# Mutations in a minibinder against a putative Roseobacteraceae acetyltransferase

The target is a putative acetyltransferase from Roseobacteraceae, possibly one domain of it.

Target sequence: MIPRLAHAYEAEAIARLIDAAYQAYRDQGVVLPDVSGGIDRAIAAGQIWVTGRAEVQGVLMVALAPPKAHLMNVAVSPDARGKGLGGKLIGHAVALAQDAGCDEIALATHVDLTGNIALYHHLGWQETGRDGNRVMMSRGL

Starting binder: MSRLEYLKSLSAEELREILKSGDLFAFNLIVDFIYTESGDMTYDEVFNMTNDELVAAFQEVVEEQR

Co-folded model of the target and the binder:
Amino acid sequence: MIPRLAHAYEAEAIARLIDAAYQAYRDQGVVLPDVSGGIDRAIAAGQIWVTGRAEVQGVLMVALAPPKAHLMNVAVSPDARGKGLGGKLIGHAVALAQDAGCDEIALATHVDLTGNIALYHHLGWQETGRDGNRVMMSRGL
Amino acid sequence: MSRLEYLKSLSAEELREILKSGDLFAFNLIVDFIYTESGDMTYDEVFNMTNDELVAAFQEVVEEQR
């Protein structure tokens, strides 16, 4: 299923999906964001892509601002894990960035999300800096 | 109250602590607000600001809108 742009009426479902996807990290004591803000604005700006048929199962938030793109969030419903949706969403973000004429795609992640850091390294991102618990990474396109 | 309006109400020190904690959604909201409302920086320029720079820029834009 190819990701599509989110509709404004999906904002609450998207927020719930993101919150559910991060709950395991909160249970381990990782300080993670409140997902209640900014979704409506990001949808209106064309920054949120979703996948799933009857239910939203994956969410991609990406800013396309050539010459750079910013991967803002990738979240997969716990009920849909193990289907490769995260990789498909990341691949979609890379394709969108390339089609928009970007030469780089950057992201921010959290020092305690070591699995995410390792995944992005494997996919070709490299750390470019840190400020507190925020880890910045970038990949050439 | 939206998360963005909440952030606008905070002191510089409170904002610094939120950003230092690695709150990525607060970071994204602050970056997006500065980028969209300032009008004179690229998204990448704002994204790459330090936490101290983000707090200063965020509060400057908030004050300009009051």
């Amino acid at each position: 299923m190819i990701p599509r742009l989110a509709h404004a009426y999906e904002a609450e479902a998207i927020a719930r999906l993101i919150d559910a996807a991060y709950q395991a990290y909160r249970d381990q004591g990782v300080v993670l964001p409140d997902v209640s803000g900014g979704i409506d604005r990001a949808i209106a700006a064309g920054q949120i892509w979703v996948t799933g048929r009857a239910e939203v199962q994956g969410v991609l938030m990406v800013a396309l601002a050539p010459p750079k793109a910013h991967l803002m969030n990738v979240a997969v419903s716990p009920d849909a894990r193990g289907k490769g949706l995260g990789g498909k969403l990341i691949g979609h973000a890379v394709a969108l960035a390339q089609d928009a004429g970007c030469d780089e795609i950057a992201l921010a992640t959290h020092v305690d999300l070591t699995g995410n850091i390792a995944l992005y390294h494997h996919l070709g991102w490299q750390e470019t800096g840190r400020d507190g618990n925020r880890v910045m990474m970038s990949r050439g396109l | 109250m939206s998360r963005l309006e909440y952030l606008k109400s905070l002191s510089a020190e409170e904002l610094r602590e939120i950003l230092k904690s690695g709150d990525l959604f607060a970071f994204n909201l602050i970056v997006d607000f500065i980028y969209t409302e300032s009008g004179d920086m690229t998204y990448d320029e704002v994204f790459n600001m330090t936490n101290d720079e983000l707090v200063a820029a965020f509060q400057e834009v908030v004050e300009e809108q009051r």

All structures and effects here come from comparing computer predictions, not from measurement.

## Trial 1: methionine in place of Lys20, glutamate in place of Asp32

The binder's Lys20, in helix 2, shares a backbone hydrogen bond with the target's Asn133, while Asp32, in helix 3, forms a salt bridge with the target's Arg41. The double mutation boosts predicted affinity and is carried forward.

Met20 keeps the backbone bond and adds packing on the target's Gly132. Glu32 trades the salt bridge for packing on the target's Met72. Added nonpolar contact may explain the gain, though neither mutation is isolated.

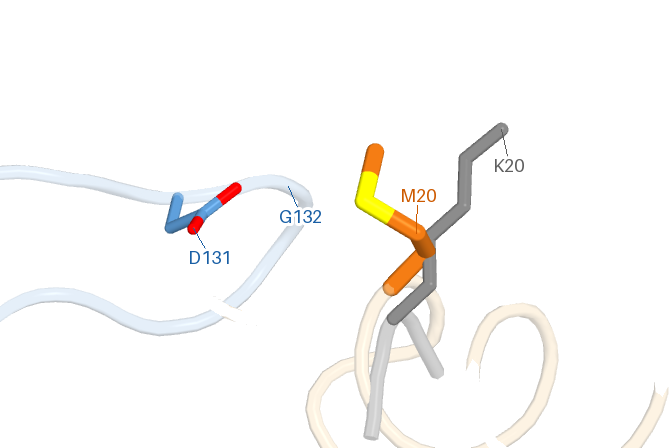
Methionine in place of Lys20 near the target's Asp131 and Gly132, with the old side chain gray, the new orange and target residues blue. These views use one predicted model apiece and draw its polar contacts as dashes; the text goes by what most predictions agree on, which may be fewer bonds.

## Trial 2: histidine in place of Asp23, leucine in place of Phe27

The binder's loop residue Asp23 has no steady contact, while Phe27, in helix 3, rests on the target's Ala108 and Arg134. With these mutations, predicted binding gets far worse.

The variant has no reliable placement on the target. Leucine may cover Arg134 less well than a flat ring, but histidine could also be responsible.

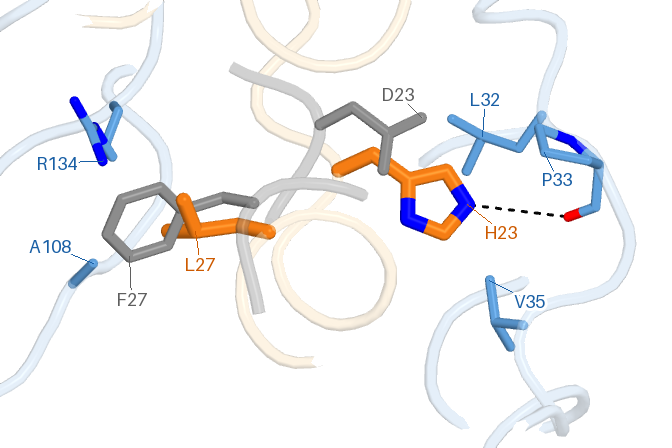
Leucine in place of Phe27 and histidine in place of Asp23, with the target's Pro33, Ala108 and Arg134.

## Trial 3: aspartate in place of Ser2, alanine in place of Ser21, tryptophan in place of Asn28, tyrosine in place of Asn48

The binder's Ser2 makes no lasting contact, and Ser21 hydrogen-bonds through its backbone to the target's His110 and Asn133. Asn28, in helix 3, bonds to the backbone of the target's Met72, and Asn48, in helix 4, grazes the target's Lys68. According to the prediction, this variant binds better than the best design so far, and all four mutations stay.

Trp28 packs on the target's His70 and Met72, and Tyr48 on its Met136. Ala21 preserves the backbone bonds, while Asp2 only brushes the target. The two rings plausibly help by covering strand surface that asparagine cannot.

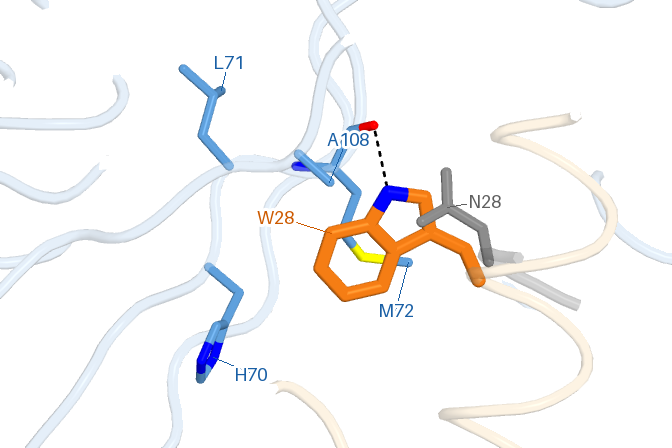
Tryptophan in place of Asn28, with the target's His70, Leu71, Met72 and Ala108.

## Trial 4: methionine in place of Leu4, isoleucine in place of Tyr48

The binder's Leu4, in helix 1, skims the target's Arg41, and Tyr48 lies on the target's Met136. The variant shows a loss of predicted affinity.

Neither new residue holds a steady contact. Isoleucine is probably too short to reach Met136, the more substantial of the two contacts lost.

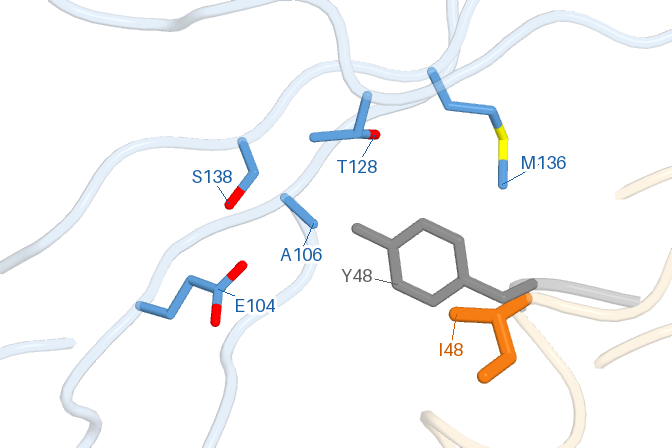
Isoleucine in place of Tyr48, with the target's Glu104, Thr128 and Met136.

## Trial 5: glutamate in place of Asp2, isoleucine in place of Asp23, phenylalanine in place of Leu24, asparagine in place of Asp44

The binder's Asp2 and Asp23 are marginal to the interface. Leu24, in helix 3, sits against the target's Ala108, Thr109 and Arg134, and Asp44, in helix 4, forms a salt bridge with the target's Lys68. These mutations severely compromise predicted affinity.

No dependable complex emerges. Phenylalanine may crowd the site that leucine fills, but the four effects cannot be separated.

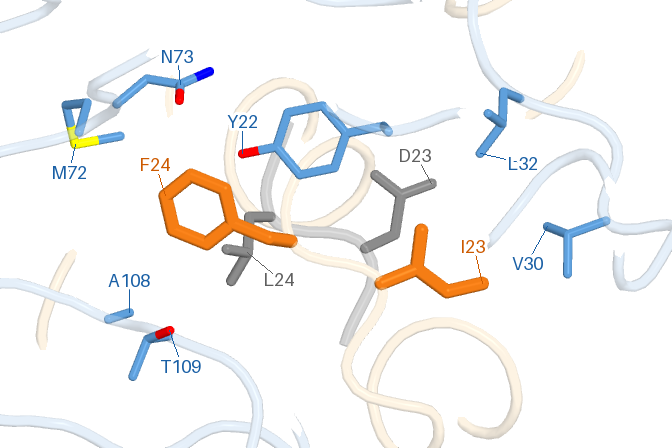
Phenylalanine in place of Leu24 and isoleucine in place of Asp23, with the target's Tyr22, Ala108 and Thr109.

## Trial 6: proline in place of Leu24, glutamine in place of Phe25, tyrosine in place of Trp28, glutamine in place of Phe47

The binder's Leu24, Phe25 and Trp28 line helix 3, touching the target's Ala108, Val35 and His70 respectively, among others. Phe47, in helix 4, covers the target's His70, Ala106, Leu107, Ala108 and Met136. Here, predicted binding becomes much weaker.

The binder's position is uncertain. Two polar glutamines probably strip away hydrophobic packing, and proline may disturb the helix.

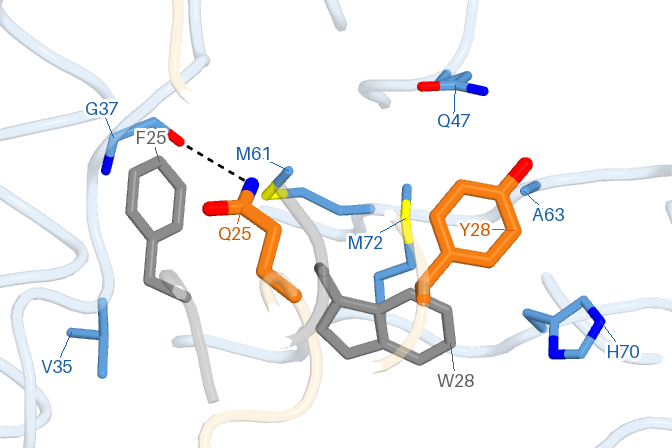
Glutamine in place of Phe25 and tyrosine in place of Trp28, with the target's Val35, His70 and Met72.

## Trial 7: phenylalanine in place of Trp28, glutamine in place of Glu32

The binder's Trp28 spans the target's His70 and Met72, while Glu32 touches Met72 and now hydrogen-bonds to the target's Gln47. The variant is predicted to bind far worse than the best design so far.

Phe28 retains only Met72, and Gln32 merely grazes Gln47. The smaller ring and the lost hydrogen bond may both contribute.

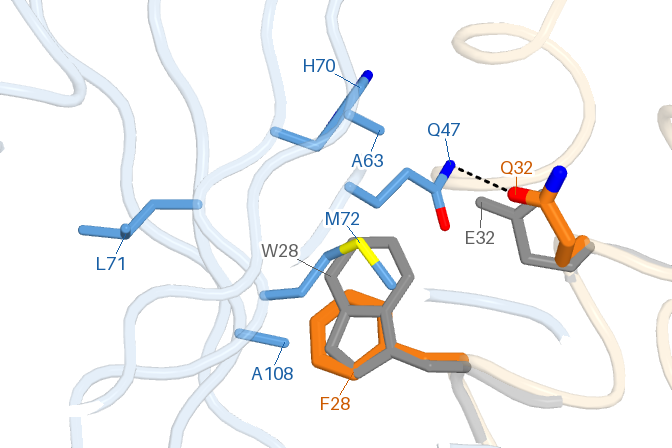
Phenylalanine in place of Trp28 and glutamine in place of Glu32, with the target's Gln47, His70 and Met72.

## Trial 8: lysine in place of Arg3, glutamate in place of Asp44

The binder's Arg3, in helix 1, brushes the target's Asp34, and Asp44 pairs with the target's Lys68. The result is a predicted affinity loss.

Lys3 gains a hydrogen bond to the backbone of the target's Asp34 and packs on its Gly37, while Glu44 keeps the salt bridge. These contacts do not explain the decline.

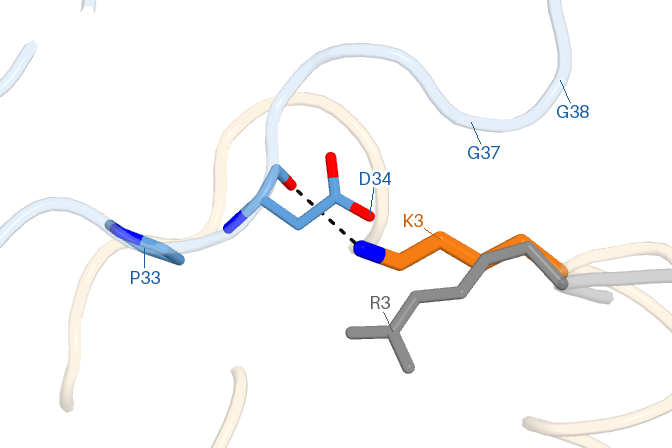
Lysine in place of Arg3, with the target's Pro33, Asp34, Gly37 and Gly38.

## Trial 9: valine in place of Ala21, phenylalanine in place of Asp23, aspartate in place of Glu32, glutamate in place of Leu54

The binder's Ala21 makes backbone bonds to the target's His110 and Asn133, and Glu32 reaches the target's Gln47 and Met72. Asp23 and Leu54, the latter in helix 5, lightly touch the target's Pro33 and Arg134 respectively. The mutations sharply reduce predicted affinity.

No binding arrangement is trustworthy. Valine might crowd the backbone bonds, or a charge at position 54 might unsettle the binder's fold.

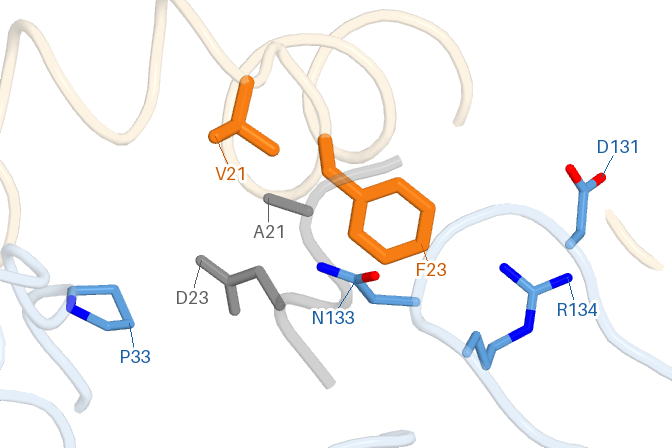
Phenylalanine in place of Asp23 and valine in place of Ala21, laid onto the earlier design's pose beside the target's Pro33 and Asn133.

## Trial 10: histidine in place of Met1, isoleucine in place of Trp28

The binder's Met1 skims the target's Asp34 and Ser36, and Trp28 covers the target's His70 and Met72. For this pair, modelled binding gets far worse.

His1 finds no steady partner, and Ile28 reaches only Met72. A new hydrogen bond from the binder's Tyr48 to the target's Glu104 apparently cannot offset the missing ring.

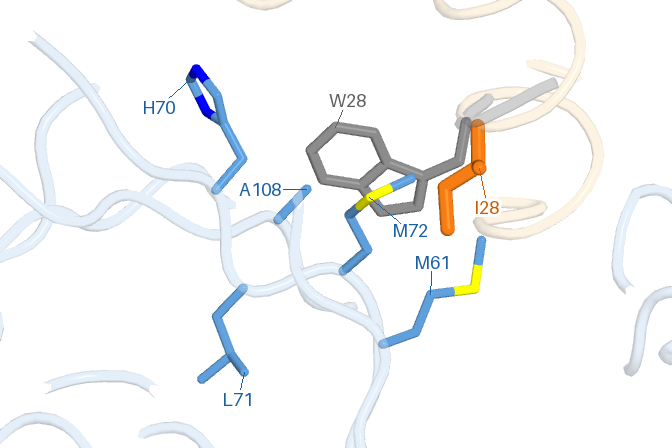
Isoleucine in place of Trp28, with the target's Met61, His70 and Met72.

## Trial 11: phenylalanine in place of Trp28 and of Tyr43

The binder's Trp28 shares the target's His70 with Tyr43, in helix 4, which also touches the target's Ala63 and Ala65. The prediction has this variant binding worse than the best design so far.

Phe28 again loses His70, while Phe43 exchanges Ala65 for the target's Met72. The drop is milder than in trial 7, perhaps because Glu32 remains or because Phe43 compensates.

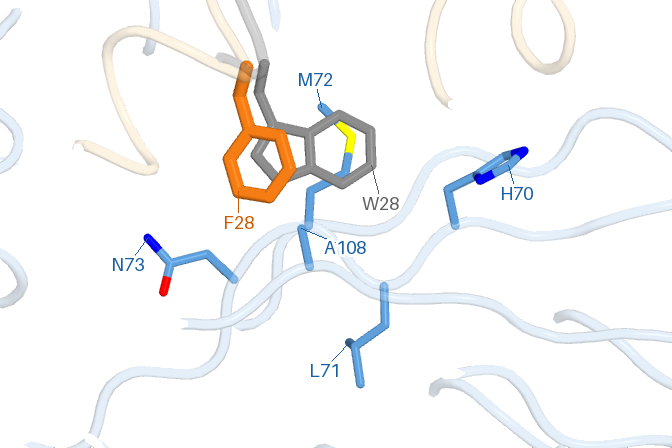
Phenylalanine in place of Trp28, with the target's His70, Met72 and Asn73.

## Trial 12: isoleucine in place of Leu24, valine in place of Asp44

The binder's Leu24 nestles against the target's Ala108, Thr109 and Arg134, and Asp44 is salt-bridged to the target's Lys68. The variant brings a large loss in predicted affinity.

Ile24 keeps the same partners, and Val44 touches Lys68 without the salt bridge. Valine offers no polar bond in exchange, and both residues branch close to the backbone, which may suit their helices poorly.

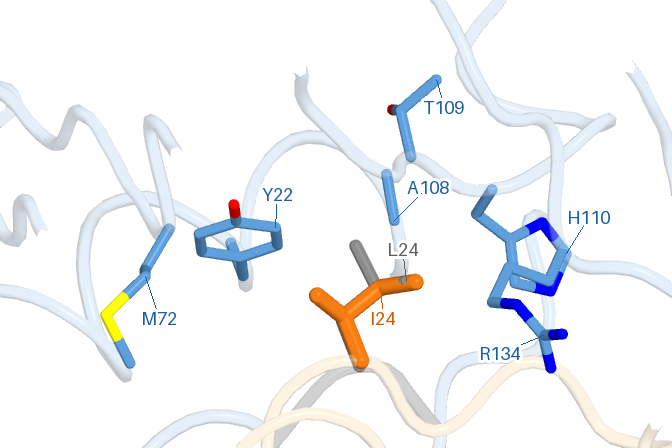
Isoleucine in place of Leu24, with the target's Ala108, Thr109 and Arg134.

## Trial 13: arginine in place of Met20, glutamine in place of Phe25, histidine in place of Trp28, asparagine in place of Tyr43

The binder's Met20 packs on the target's Gly132, and Phe25 on its Val35 and Gly38. Trp28 and Tyr43 both contact the target's His70 and its strand neighbours. The mutations compromise predicted affinity.

Arg20 loses Gly132, neither His28 nor Asn43 touches His70, and the binder's Asp44 loses its salt bridge. Gln25 and His28 gain hydrogen bonds to the target's backbone at Gly37 and Met72, which may soften the loss of packing.

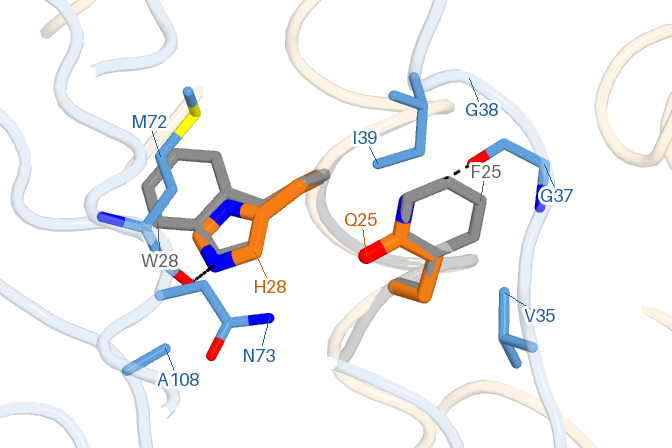
Glutamine in place of Phe25 and histidine in place of Trp28, with the target's Val35, Gly37 and Met72.

## Trial 14: valine in place of Phe47, histidine in place of Asn51

The binder's Phe47 lies across the target's strands, and Asn51, in helix 5, hydrogen-bonds to the target's Asp131 and Arg134. With this pair, predicted binding deteriorates greatly.

The complex has no well-defined geometry. Valine probably leaves a gap, and histidine may not reproduce asparagine's bonds.

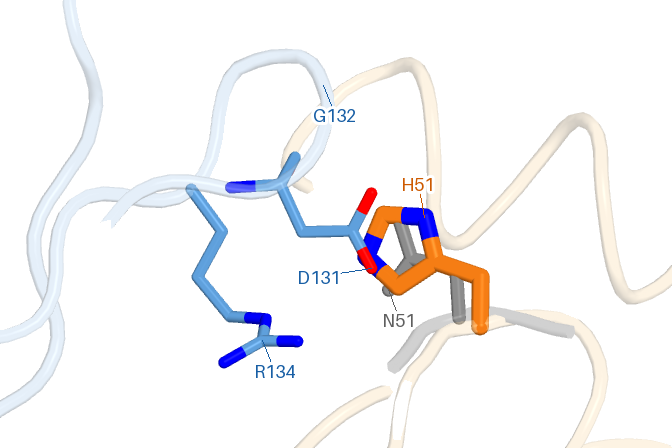
Histidine in place of Asn51, with the target's Asp131, Gly132 and Arg134.

## Trial 15: valine in place of Leu24, phenylalanine in place of Glu32

The binder's Leu24 contacts the target's Ala108, Thr109 and Arg134, and Glu32 its Gln47 and Met72. The variant is expected to bind worse than the best design so far.

Val24 keeps only Thr109, and Phe32 hardly meets Gln47. Valine seems too short, and phenylalanine cannot make glutamate's hydrogen bond.

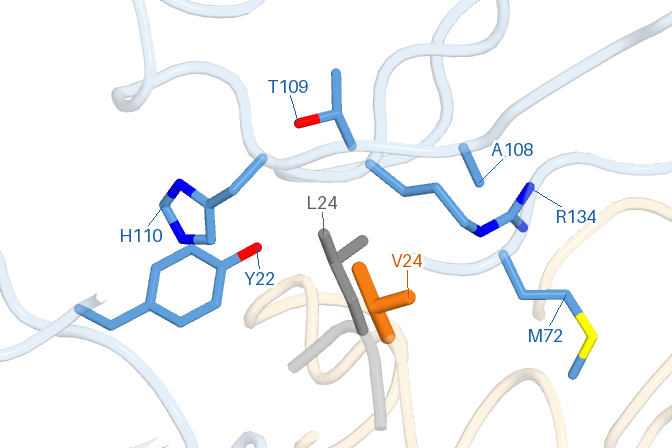
Valine in place of Leu24, with the target's Ala108, Thr109 and Arg134.

## Trial 16: leucine in place of Tyr43, glutamine in place of Asp44

The binder's Tyr43 rests on the target's Ala63, Ala65 and His70, and Asp44 pairs with the target's Lys68. The variant shows a large gain in predicted affinity, and both mutations are kept.

Leu43 touches only His70. Gln44 gives up the salt bridge but packs on Lys68 and His70 and hydrogen-bonds to the target's His70 and Glu104. The binder's Tyr48 also gains packing and a hydrogen bond with the target's Thr128. Unlike the glutamate in trial 8, glutamine can donate a bond to Glu104, which may explain its fit, though leucine could share the credit.

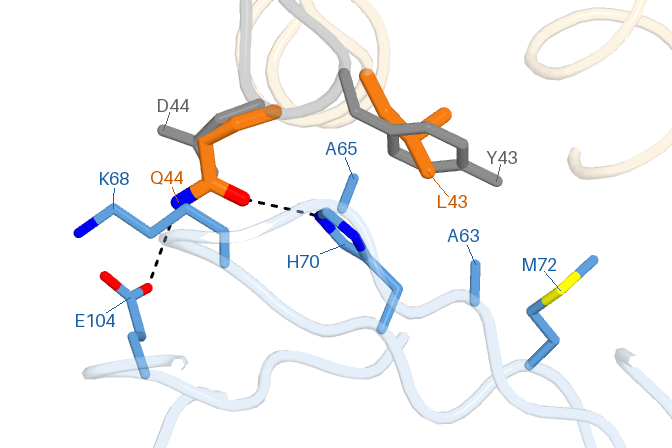
Glutamine in place of Asp44 and leucine in place of Tyr43, with the target's Lys68, His70 and Glu104.

## The resulting design

The best design overall combines trials 1, 3 and 16. It has a confidently modelled interface and is predicted to bind far better than the starting binder.

Final binder: MDRLEYLKSLSAEELREILMAGDLFAFWLIVEFIYTESGDMTLQEVFYMTNDELVAAFQEVVEEQR

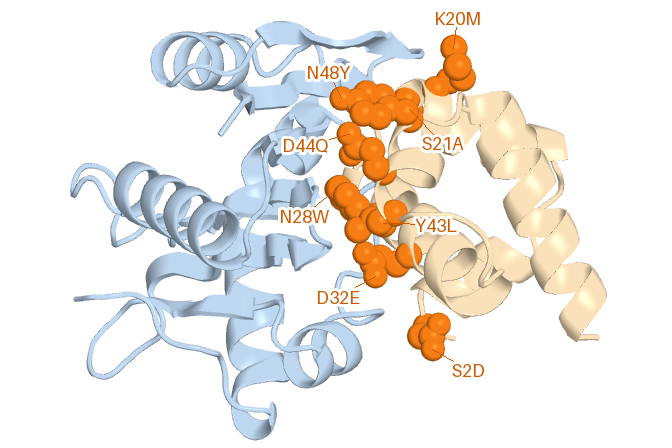
The whole complex, with the target pale blue, the binder pale orange and side chains that differ from the start as orange spheres.

## What this target wants

The predictions favor broad hydrophobic coverage of the target's strands by binder helices 3 and 4. Trp28 spans the target's His70 and Met72, Phe47 covers His70, Ala106 to Ala108 and Met136, and Leu24 and Phe27 meet Ala108 and Arg134. Nearby, the binder's Phe25 packs on the target's Ile18, Tyr22, Pro33 and Val35, and Met20 on its Gly132.

Around this core, they favor polar groups that reach specific partners. The binder's Gln44, alongside Leu43, bonds to the target's His70 and Glu104, Tyr48 to its Thr128, and Asn51 to its Asp131 and Arg134. Glu32 forms a salt bridge with the target's Arg41 in the final model, and the backbone at binder positions 20 and 21 holds the target's His110 and Asn133. A salt bridge to the target's Lys68 appears dispensable.

The predictions argue against smaller side chains at binder positions 27, 28, 47 and 48, and against replacing Leu24, Glu32 or the lightly touching Asp23. Every trial changes several residues at once, so each preference remains an inference.